# An antibody Fv against the sporulation protein YabP

A phenylalanine sits on a strand of YabP just before a run of charged residues, offering an antibody a greasy ring and a polar patch side by side. The target is this sporulation protein from a Syntrophomonadaceae bacterium, or possibly one domain of it, and the binder is an antibody Fv. All structures and outcomes here come from computation rather than measurement, and real binding may differ.

Target sequence: MQTHNLVLTNREFLEVSGVTYVSSFDDREVVLDTGQGSLHVIGEDLNISQLSLDQGNVVIQGKIMCMEYKATAKSMKGKGKSLVNRILK

Starting Fv: VH: EVQLVESGGGLVRPGRSLRLSCTVSGFTLSAYNISWVRQAPGKGLEWISFIITVANGGTKEYAASVKGRFTISRDDSKNIAYLQMNSLKTEDTAVYYCTRPGIDKKGLFRLSYMDVWGQGTTVTVSS VL: DIQMTQSPSSLSASVGDRVTITCRTSQDVRDKLAWYQQKPGKAPKLLIFDASKLQTGVPSRFSGSGSGTVFTLTISSLQPEDFAAYYCQQIHSIQPTFGQGTRLEIK

The predicted pose of the binder on its target:
Amino acid sequence: MQTHNLVLTNREFLEVSGVTYVSSFDDREVVLDTGQGSLHVIGEDLNISQLSLDQGNVVIQGKIMCMEYKATAKSMKGKGKSLVNRILK
Amino acid sequence: EVQLVESGGGLVRPGRSLRLSCTVSGFTLSAYNISWVRQAPGKGLEWISFIITVANGGTKEYAASVKGRFTISRDDSKNIAYLQMNSLKTEDTAVYYCTRPGIDKKGLFRLSYMDVWGQGTTVTVSS
Amino acid sequence: DIQMTQSPSSLSASVGDRVTITCRTSQDVRDKLAWYQQKPGKAPKLLIFDASKLQTGVPSRFSGSGSGTVFTLTISSLQPEDFAAYYCQQIHSIQPTFGQGTRLEIK
């Protein structure tokens, strides 16, 4: 498992490591799956200048406005069920 | 002027392999992503793979129906993209198209619609 | 994967008719939807991109509309050359899936 890091430069360049998948992409939103959750990058004129999924590296350019971690549907389903089973026992 | 030409199709038995080629002319392959789309007889279009430019990291993506069996690649020095198809099944029978997006001249990666299509090459997988 | 469903699957129409084809997506794809035309024995041709923008060289009788999960392709006055199959495609996700197609036939 690769370490997940973010390096944001001038709110114009976001370097992301530990990326396992790119769920969606357009000029206002990039959604990346990581070991730490689904990273939603919100901005304007977003583009990807590097996408090396075999190395787990993504570079996003544009005006970065928000970065938010959300549980993925896959991760949330697994964690939610496992946690509930432990509590109910 | 701008052209993609697929080749390497044919008749093969299930379980065998084929390699398709997509030869481009009128543009420089290294500046563009390339996708493969197939169409089974009498059926609709199915996207199966793309590869992005080396400059943008060279990432490959596959449809679930072919992942683990097909490998997309590119040789930018020869202006040829490839689709290696292993463990072929009868449901892989289709016309295979390579496609190029319309793209921003700045060379930044964006997902884009399939603007230029080749004529297709036919792959038939049968006993 | 984003599921793409077109309706109708086929229709018959006459030259001069106005026709509308619908594409529904299983997830919000914003405006990242294209329409393609495919004539028998030929490769597909891009007609509409970004839901509503007309590709260069495509006649103005073609138009697209919609956003989110419901999109339409409209041909305002059918010409003989418009009898073909039509496909929608989304590129919002990194796996750019197609709809199953709509066959437009002469009545």

Residues are numbered sequentially along each chain, without a standard antibody scheme. That phenylalanine is target F25, and the site spans two target segments, Y21 to E29 and D45 to L53. Initially, heavy-chain CDR-H2 lies along S49 to L53, CDR-H3 reaches from N47 across to F25, and the light chain covers the first segment. Each mutant is built on, and compared with, the best design so far, called the template.

## The heavy-chain loops around target F25 and L51

Applied to the starting binder, heavy-chain L111->F is predicted to be neutral for binding. Leucine at this CDR-H3 position rests against target F25, and phenylalanine does the same, although heavy-chain F109 loses its backbone hydrogen bond with target I48. Either hydrophobic side chain seems adequate, and the template keeps leucine.

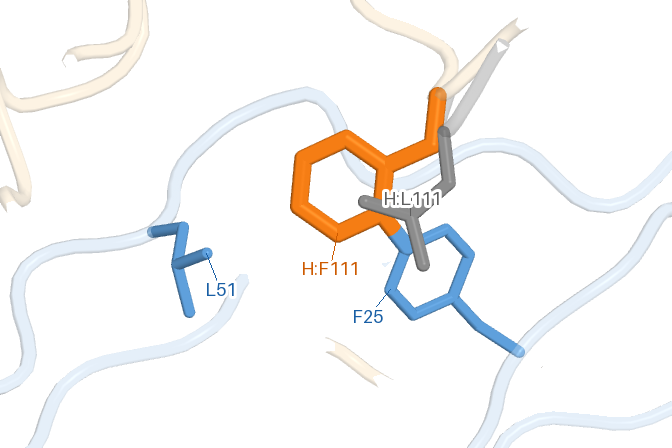
Heavy-chain L111->F near target F25 and L51, with the old binder laid onto the new pose; the old side chain is gray, the new one orange and target residues blue. Dashes in these pictures mark polar contacts in a single prediction; the text counts only contacts that most of the models share.

With heavy-chain I52->P + heavy-chain F109->N + light-chain S93->R, the binder is expected to hold the target far less firmly. In the template, heavy-chain I52 and F109 both cover target L51, and F109 also lies against I48 and makes backbone hydrogen bonds to N47 and I48. Light-chain S93 only grazes target S23 and S24. The mutant has no reliable pose, and lost hydrophobic cover is a plausible cause, though no single edit can be blamed.

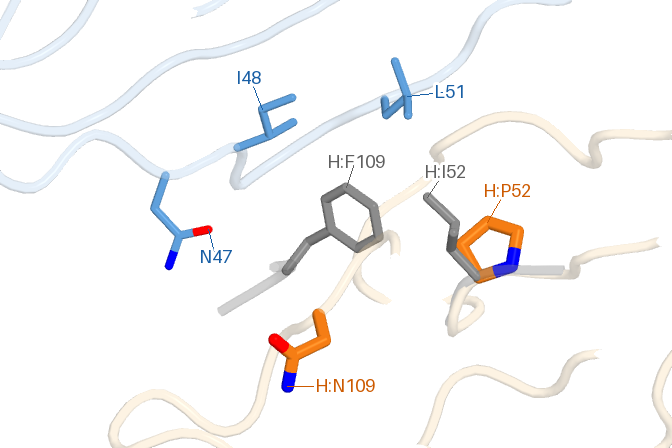
Heavy-chain F109->N and I52->P near target N47, I48 and L51, with the mutant laid onto the template's pose.

Set against the template, the heavy-chain G57->H mutant is far inferior in predicted binding. This CDR-H2 glycine skims target Q50, L51 and S52, just beside the hydrogen bonds made by heavy-chain A55 and N56. With histidine, the complex cannot be placed with confidence. A bulky ring may crowd a loop that runs so close to the target strand.

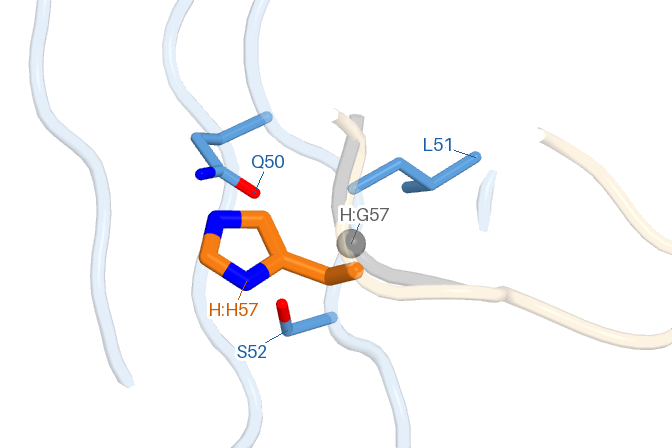
Heavy-chain G57->H near target Q50, L51 and S52, with the mutant laid onto the template's pose.

What heavy-chain F109->Y produces is essentially unaltered predicted binding. Tyrosine retains the contacts with target I48 and L51 and reaches F25, but the backbone hydrogen bonds to N47 and I48 disappear. The aromatic ring common to both residues probably does the main work, and the template keeps phenylalanine.

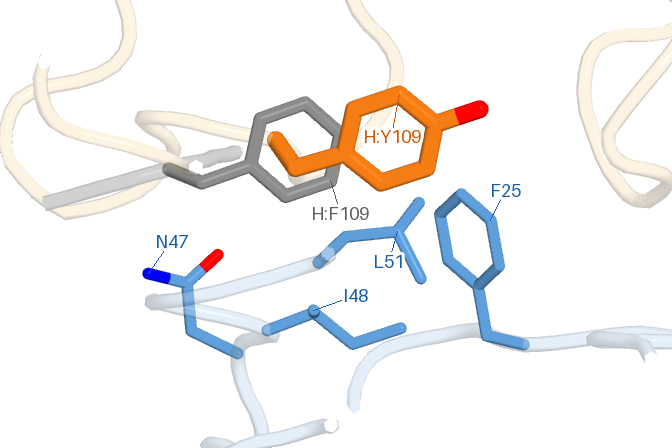
Heavy-chain F109->Y among target F25, N47, I48 and L51.

With heavy-chain I52->T, the modelled hold on the target loosens greatly. Isoleucine in CDR-H2 presses against target L51, whereas the threonine mutant yields no dependable pose. Threonine is similarly branched but smaller and polar, suggesting that L51 needs a substantial hydrophobic partner here. Damage at this position could also suffice to explain the earlier mutant containing proline.

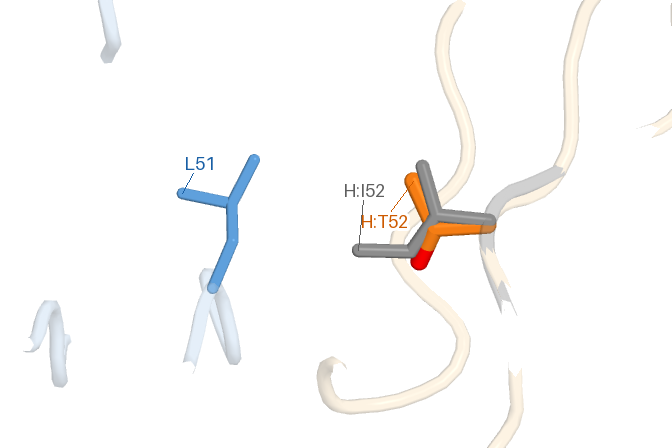
Heavy-chain I52->T near target L51, with the mutant laid onto the template's pose.

## CDR-L3 and its neighbours along target Y21 to E29

The light-chain I94->L mutant is predicted to bind far more strongly than the template. Isoleucine contacts target Y21 and V22; leucine keeps these and also reaches F25 and L51. Branching one carbon farther from the backbone apparently lets it join the hydrophobic residues of both target segments. Heavy-chain framework residue E61 now lies against target Y21 and hydrogen-bonds to it, and light-chain H92 gains a hydrogen bond to the F25 backbone. This mutant becomes the template.

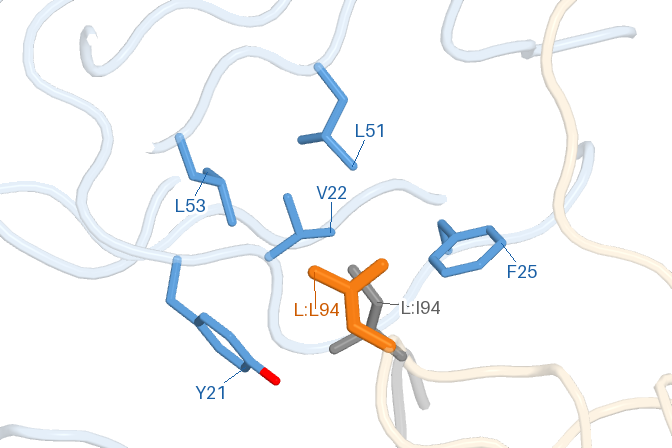
Light-chain I94->L among target Y21, V22, F25, L51 and L53.

Applied to this new template, light-chain S93->T is predicted to be beneficial for binding. Serine brushes target S23, S24 and F25, and threonine brushes only S23 and F25, so the contacts do not explain the gain. The branched side chain might steady CDR-L3. The edit is carried forward.

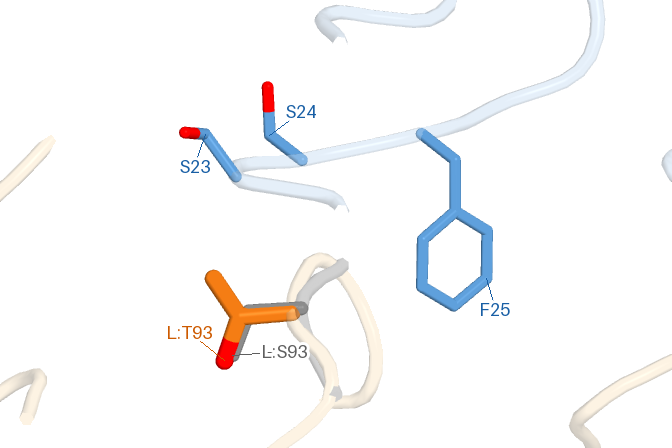
Light-chain S93->T beside target S23, S24 and F25.

With heavy-chain D104->T + heavy-chain L108->F + light-chain H92->R, the binder is expected to hold the target less firmly. Heavy-chain position 104 has no lasting target contact with either residue, while F108 extends the leucine's contact with target N47 to S49 and Q61. Light-chain R92 forms salt bridges with target D26 and E29 and keeps the backbone pairing with F25, but loses histidine's packing on that residue and its additional hydrogen bond. New contacts evidently do not guarantee improvement. The source of the loss is unresolved, and the template stands.

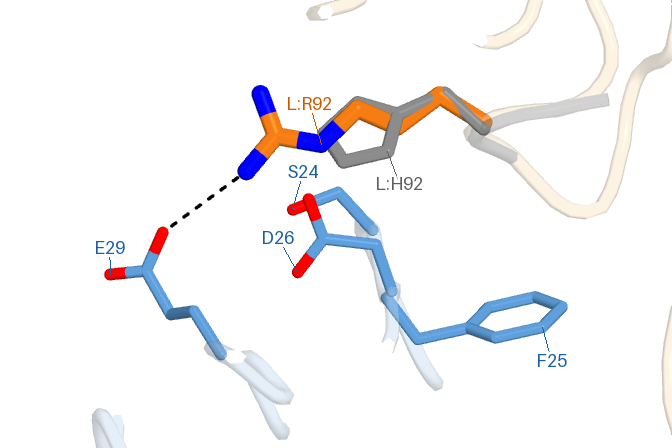
Light-chain H92->R beside target S24, F25, D26 and E29.

Compared with the template, the heavy-chain G57->A + heavy-chain L108->A + light-chain R30->L mutant shows far inferior predicted binding. The edits add a methyl group near target Q50 to S52, shorten the side chain that meets N47, and remove the CDR-L1 arginine that forms salt bridges with D26 and E29. No trustworthy pose emerges. Leucine is a poor match for those acids, even though it relieves a like-charge approach to target R28, but its share of the loss is unknown.

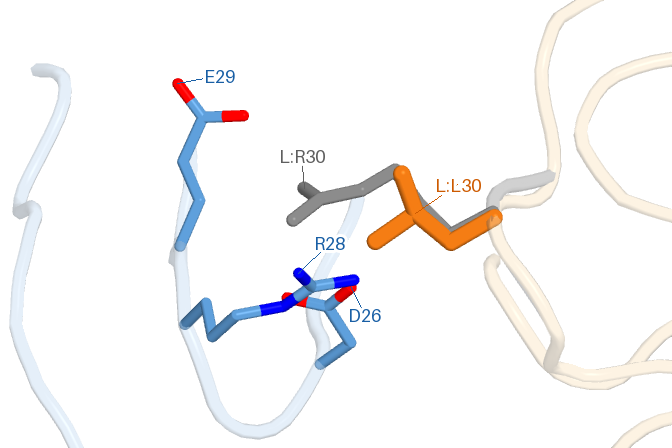
Light-chain R30->L near target D26, R28 and E29, with the mutant laid onto the template's pose.

What light-chain H92->N produces is much weaker predicted binding. Histidine lies against target S24, F25 and D26 and hydrogen-bonds to the F25 backbone, whereas asparagine makes only glancing contact with S23 to F25. Heavy-chain E61 also loses its hydrogen bond to target Y21. Gains by heavy-chain F109 at target F25 and by heavy-chain R110 at target N47 do not compensate. Asparagine may be too small to keep CDR-L3 seated on the strand.

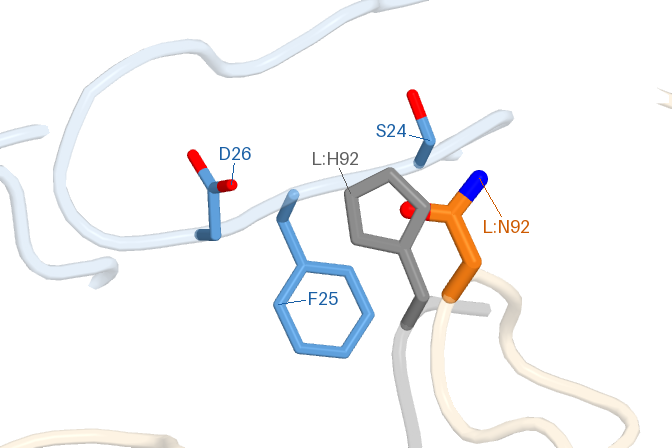
Light-chain H92->N beside target S24, F25 and D26.

## Where CDR-H3 and CDR-L3 meet the target

With heavy-chain F109->W, the modelled hold on the target is about unchanged. Tryptophan preserves the backbone hydrogen bond to target N47 and the contact with I48, while exchanging S49 for L51. Heavy-chain K106 also gains a salt bridge with target D45. The position appears to accept any of the large aromatic residues, and phenylalanine stays.

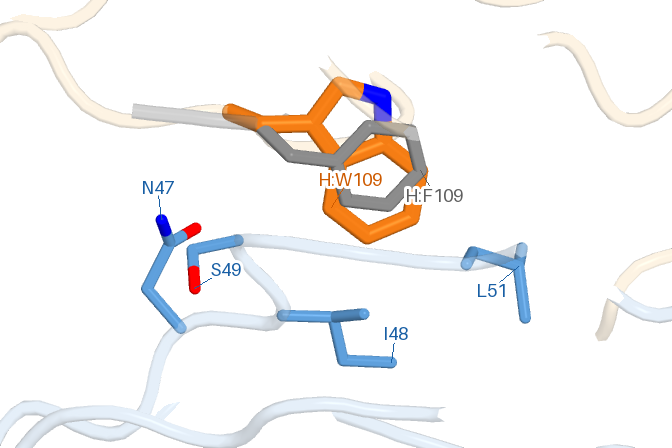
Heavy-chain F109->W beside target N47, I48, S49 and L51.

The heavy-chain N33->E + heavy-chain Y113->P + light-chain H92->R mutant is predicted to bind more strongly than the template. Neither heavy-chain position, in CDR-H1 and CDR-H3 respectively, touches the target consistently before or after. Light-chain R92 again forms salt bridges with target D26 and E29 while preserving the backbone pairing with F25. Heavy-chain F109 gains contact with target F25 and heavy-chain R110 with F25 and D27, while heavy-chain T59 loses its hydrogen bond to the target L53 backbone.

Arginine suits the acidic patch, but it also appeared in a mutant that fared worse, so it cannot take sole credit. The heavy-chain edits may act indirectly through loop shape. All three edits enter the template.

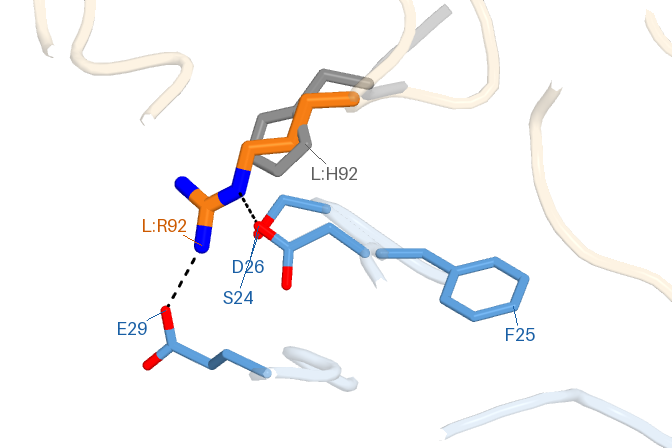
Light-chain H92->R with target S24, F25, D26 and E29.

Applied to this template, light-chain R92->E is predicted to be severely detrimental to binding. The salt bridges and backbone pairing vanish, leaving only faint contact with target S23 and S24. Heavy-chain E61 leaves target Y21 and heavy-chain R110 leaves F25, although heavy-chain T59 regains its hydrogen bond to L53. Repulsion from target D26 and E29 is the likely cause, and the disturbance spreads well beyond the edited residue.

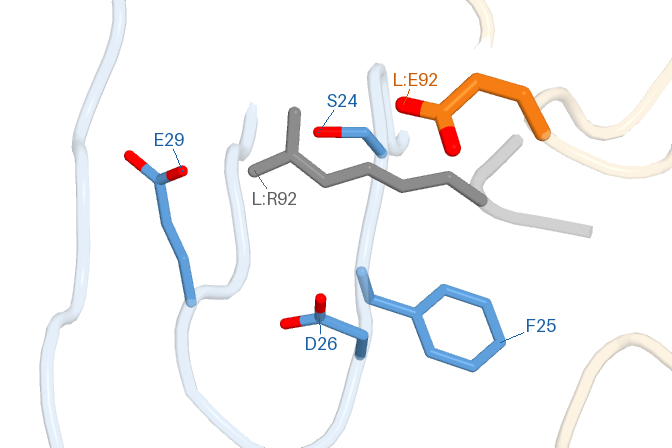
Light-chain R92->E near target S24, F25, D26 and E29.

With heavy-chain G57->F + heavy-chain G107->V + heavy-chain R110->K, the binder is expected to hold the target much less firmly. Heavy-chain F57 meets target Q50 and S52, but its neighbours A55 and N56 lose their hydrogen bonds to the target strand, consistent with crowding. Heavy-chain V107 loses glycine's light touch on target S49. Heavy-chain R110 had lain against target F25 and D27, formed a salt bridge with D45, and hydrogen-bonded to N47 and the L46 backbone; lysine merely grazes F25. Charge alone seems not to reproduce arginine's network, although the combined edits prevent assigning blame.

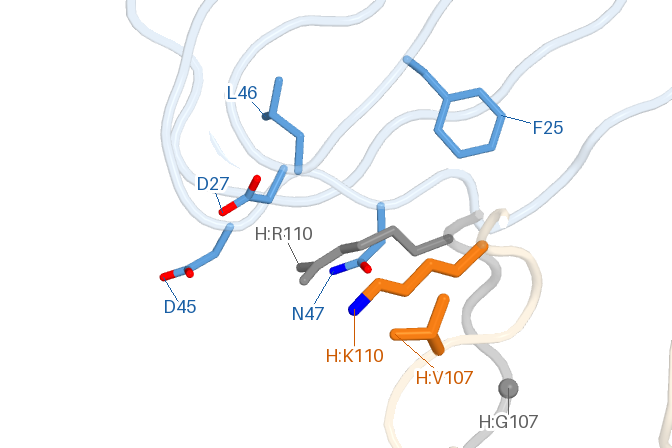
Heavy-chain R110->K and G107->V near target F25, D27, D45, L46 and N47.

Set against the template, the light-chain R92->K mutant is practically indistinguishable in predicted binding. Lysine gives up the close contact with target S24 and D26 but retains the salt bridges to D26 and E29 and the backbone pairing with F25. Here either long, positive side chain appears sufficient. Arginine remains in the template.

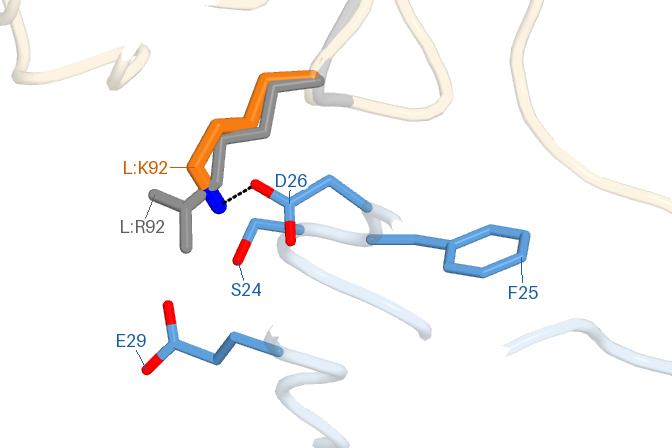
Light-chain R92->K beside target S24, F25, D26 and E29.

## The heavy chain along target N47 to S52

What heavy-chain L108->N produces is virtually unaltered predicted binding. Leucine rests on target N47 and S49; asparagine keeps these contacts, adds I48, and hydrogen-bonds to N47 and Q61. Meanwhile, heavy-chain R110 loses contact with target F25 and D27 and its hydrogen bond to the L46 backbone. An amide suits this polar surface, but the gains and losses may cancel, and leucine is retained.

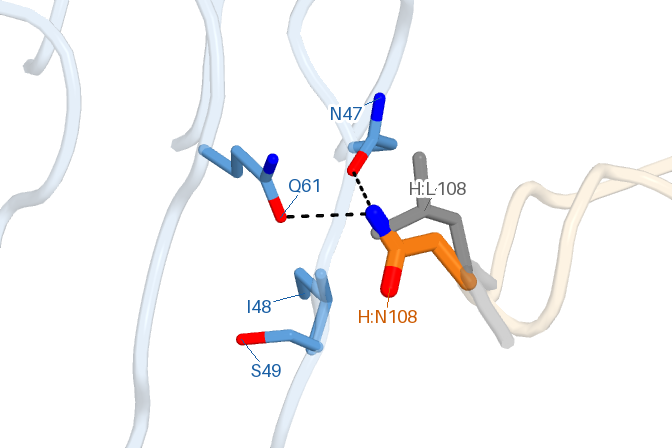
Heavy-chain L108->N among target N47, I48, S49 and Q61.

With heavy-chain G57->A alone, the modelled hold on the target stays much the same. Glycine skims target Q50 and L51, while alanine settles against S52. There seems to be room for a methyl group, unlike the rings tried earlier. This points toward heavy-chain L108->A or light-chain R30->L as the trouble in the earlier mutant containing A57, though its template differed. Glycine is kept.

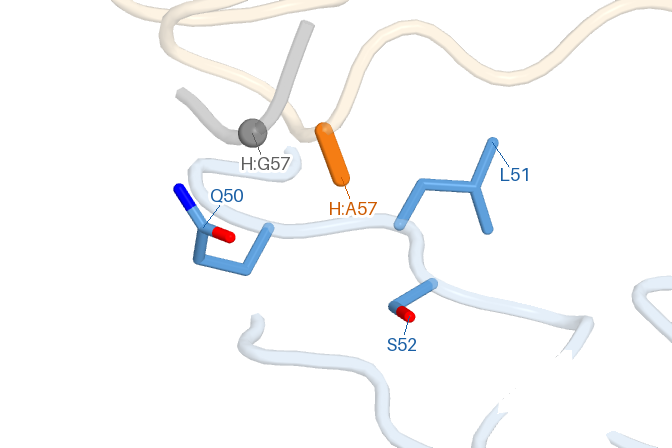
Heavy-chain G57->A beside target Q50, L51 and S52.

## The resulting interface

The best design overall carries heavy-chain N33->E + heavy-chain Y113->P + light-chain H92->R + light-chain S93->T + light-chain I94->L. It is predicted to bind far better than the starting Fv, and its interface is modelled with confidence.

Final Fv: VH: EVQLVESGGGLVRPGRSLRLSCTVSGFTLSAYEISWVRQAPGKGLEWISFIITVANGGTKEYAASVKGRFTISRDDSKNIAYLQMNSLKTEDTAVYYCTRPGIDKKGLFRLSPMDVWGQGTTVTVSS VL: DIQMTQSPSSLSASVGDRVTITCRTSQDVRDKLAWYQQKPGKAPKLLIFDASKLQTGVPSRFSGSGSGTVFTLTISSLQPEDFAAYYCQQIRTLQPTFGQGTRLEIK

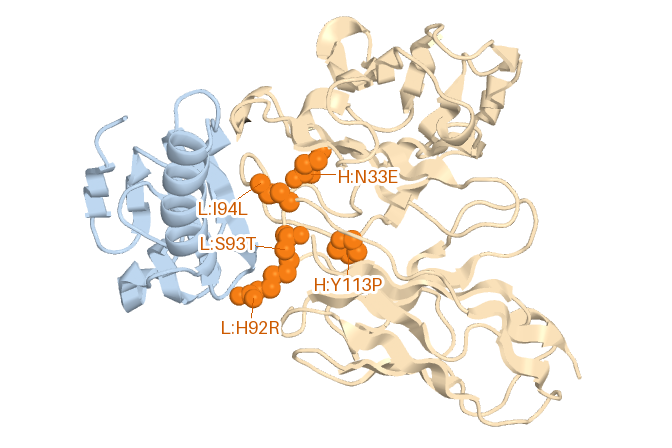
The final complex, with the target pale blue, the binder pale orange and the side chains that differ from the start shown as orange spheres.

The predictions favor hydrophobic cover over target Y21, V22, F25, I48 and L51. That means leucine at light-chain 94, isoleucine at heavy-chain 52, a large aromatic at heavy-chain 109, and leucine or phenylalanine at heavy-chain 111. Threonine is favored over serine at light-chain 93, for reasons the contacts leave open.

Opposite target D26 and E29, they favor arginine or lysine at light-chain 92, with histidine also workable. The arginines at light-chain 30 and heavy-chain 110 look worth preserving, although each was changed only alongside other edits. Heavy-chain 57 should stay as small as glycine or alanine, leaving CDR-H2 free to hydrogen-bond along target S49 to L51, while heavy-chain 108 accepts leucine or asparagine.

The predictions disfavor a smaller, polar residue at heavy-chain 52, a bulky ring at heavy-chain 57, and a short amide or a negative charge at light-chain 92.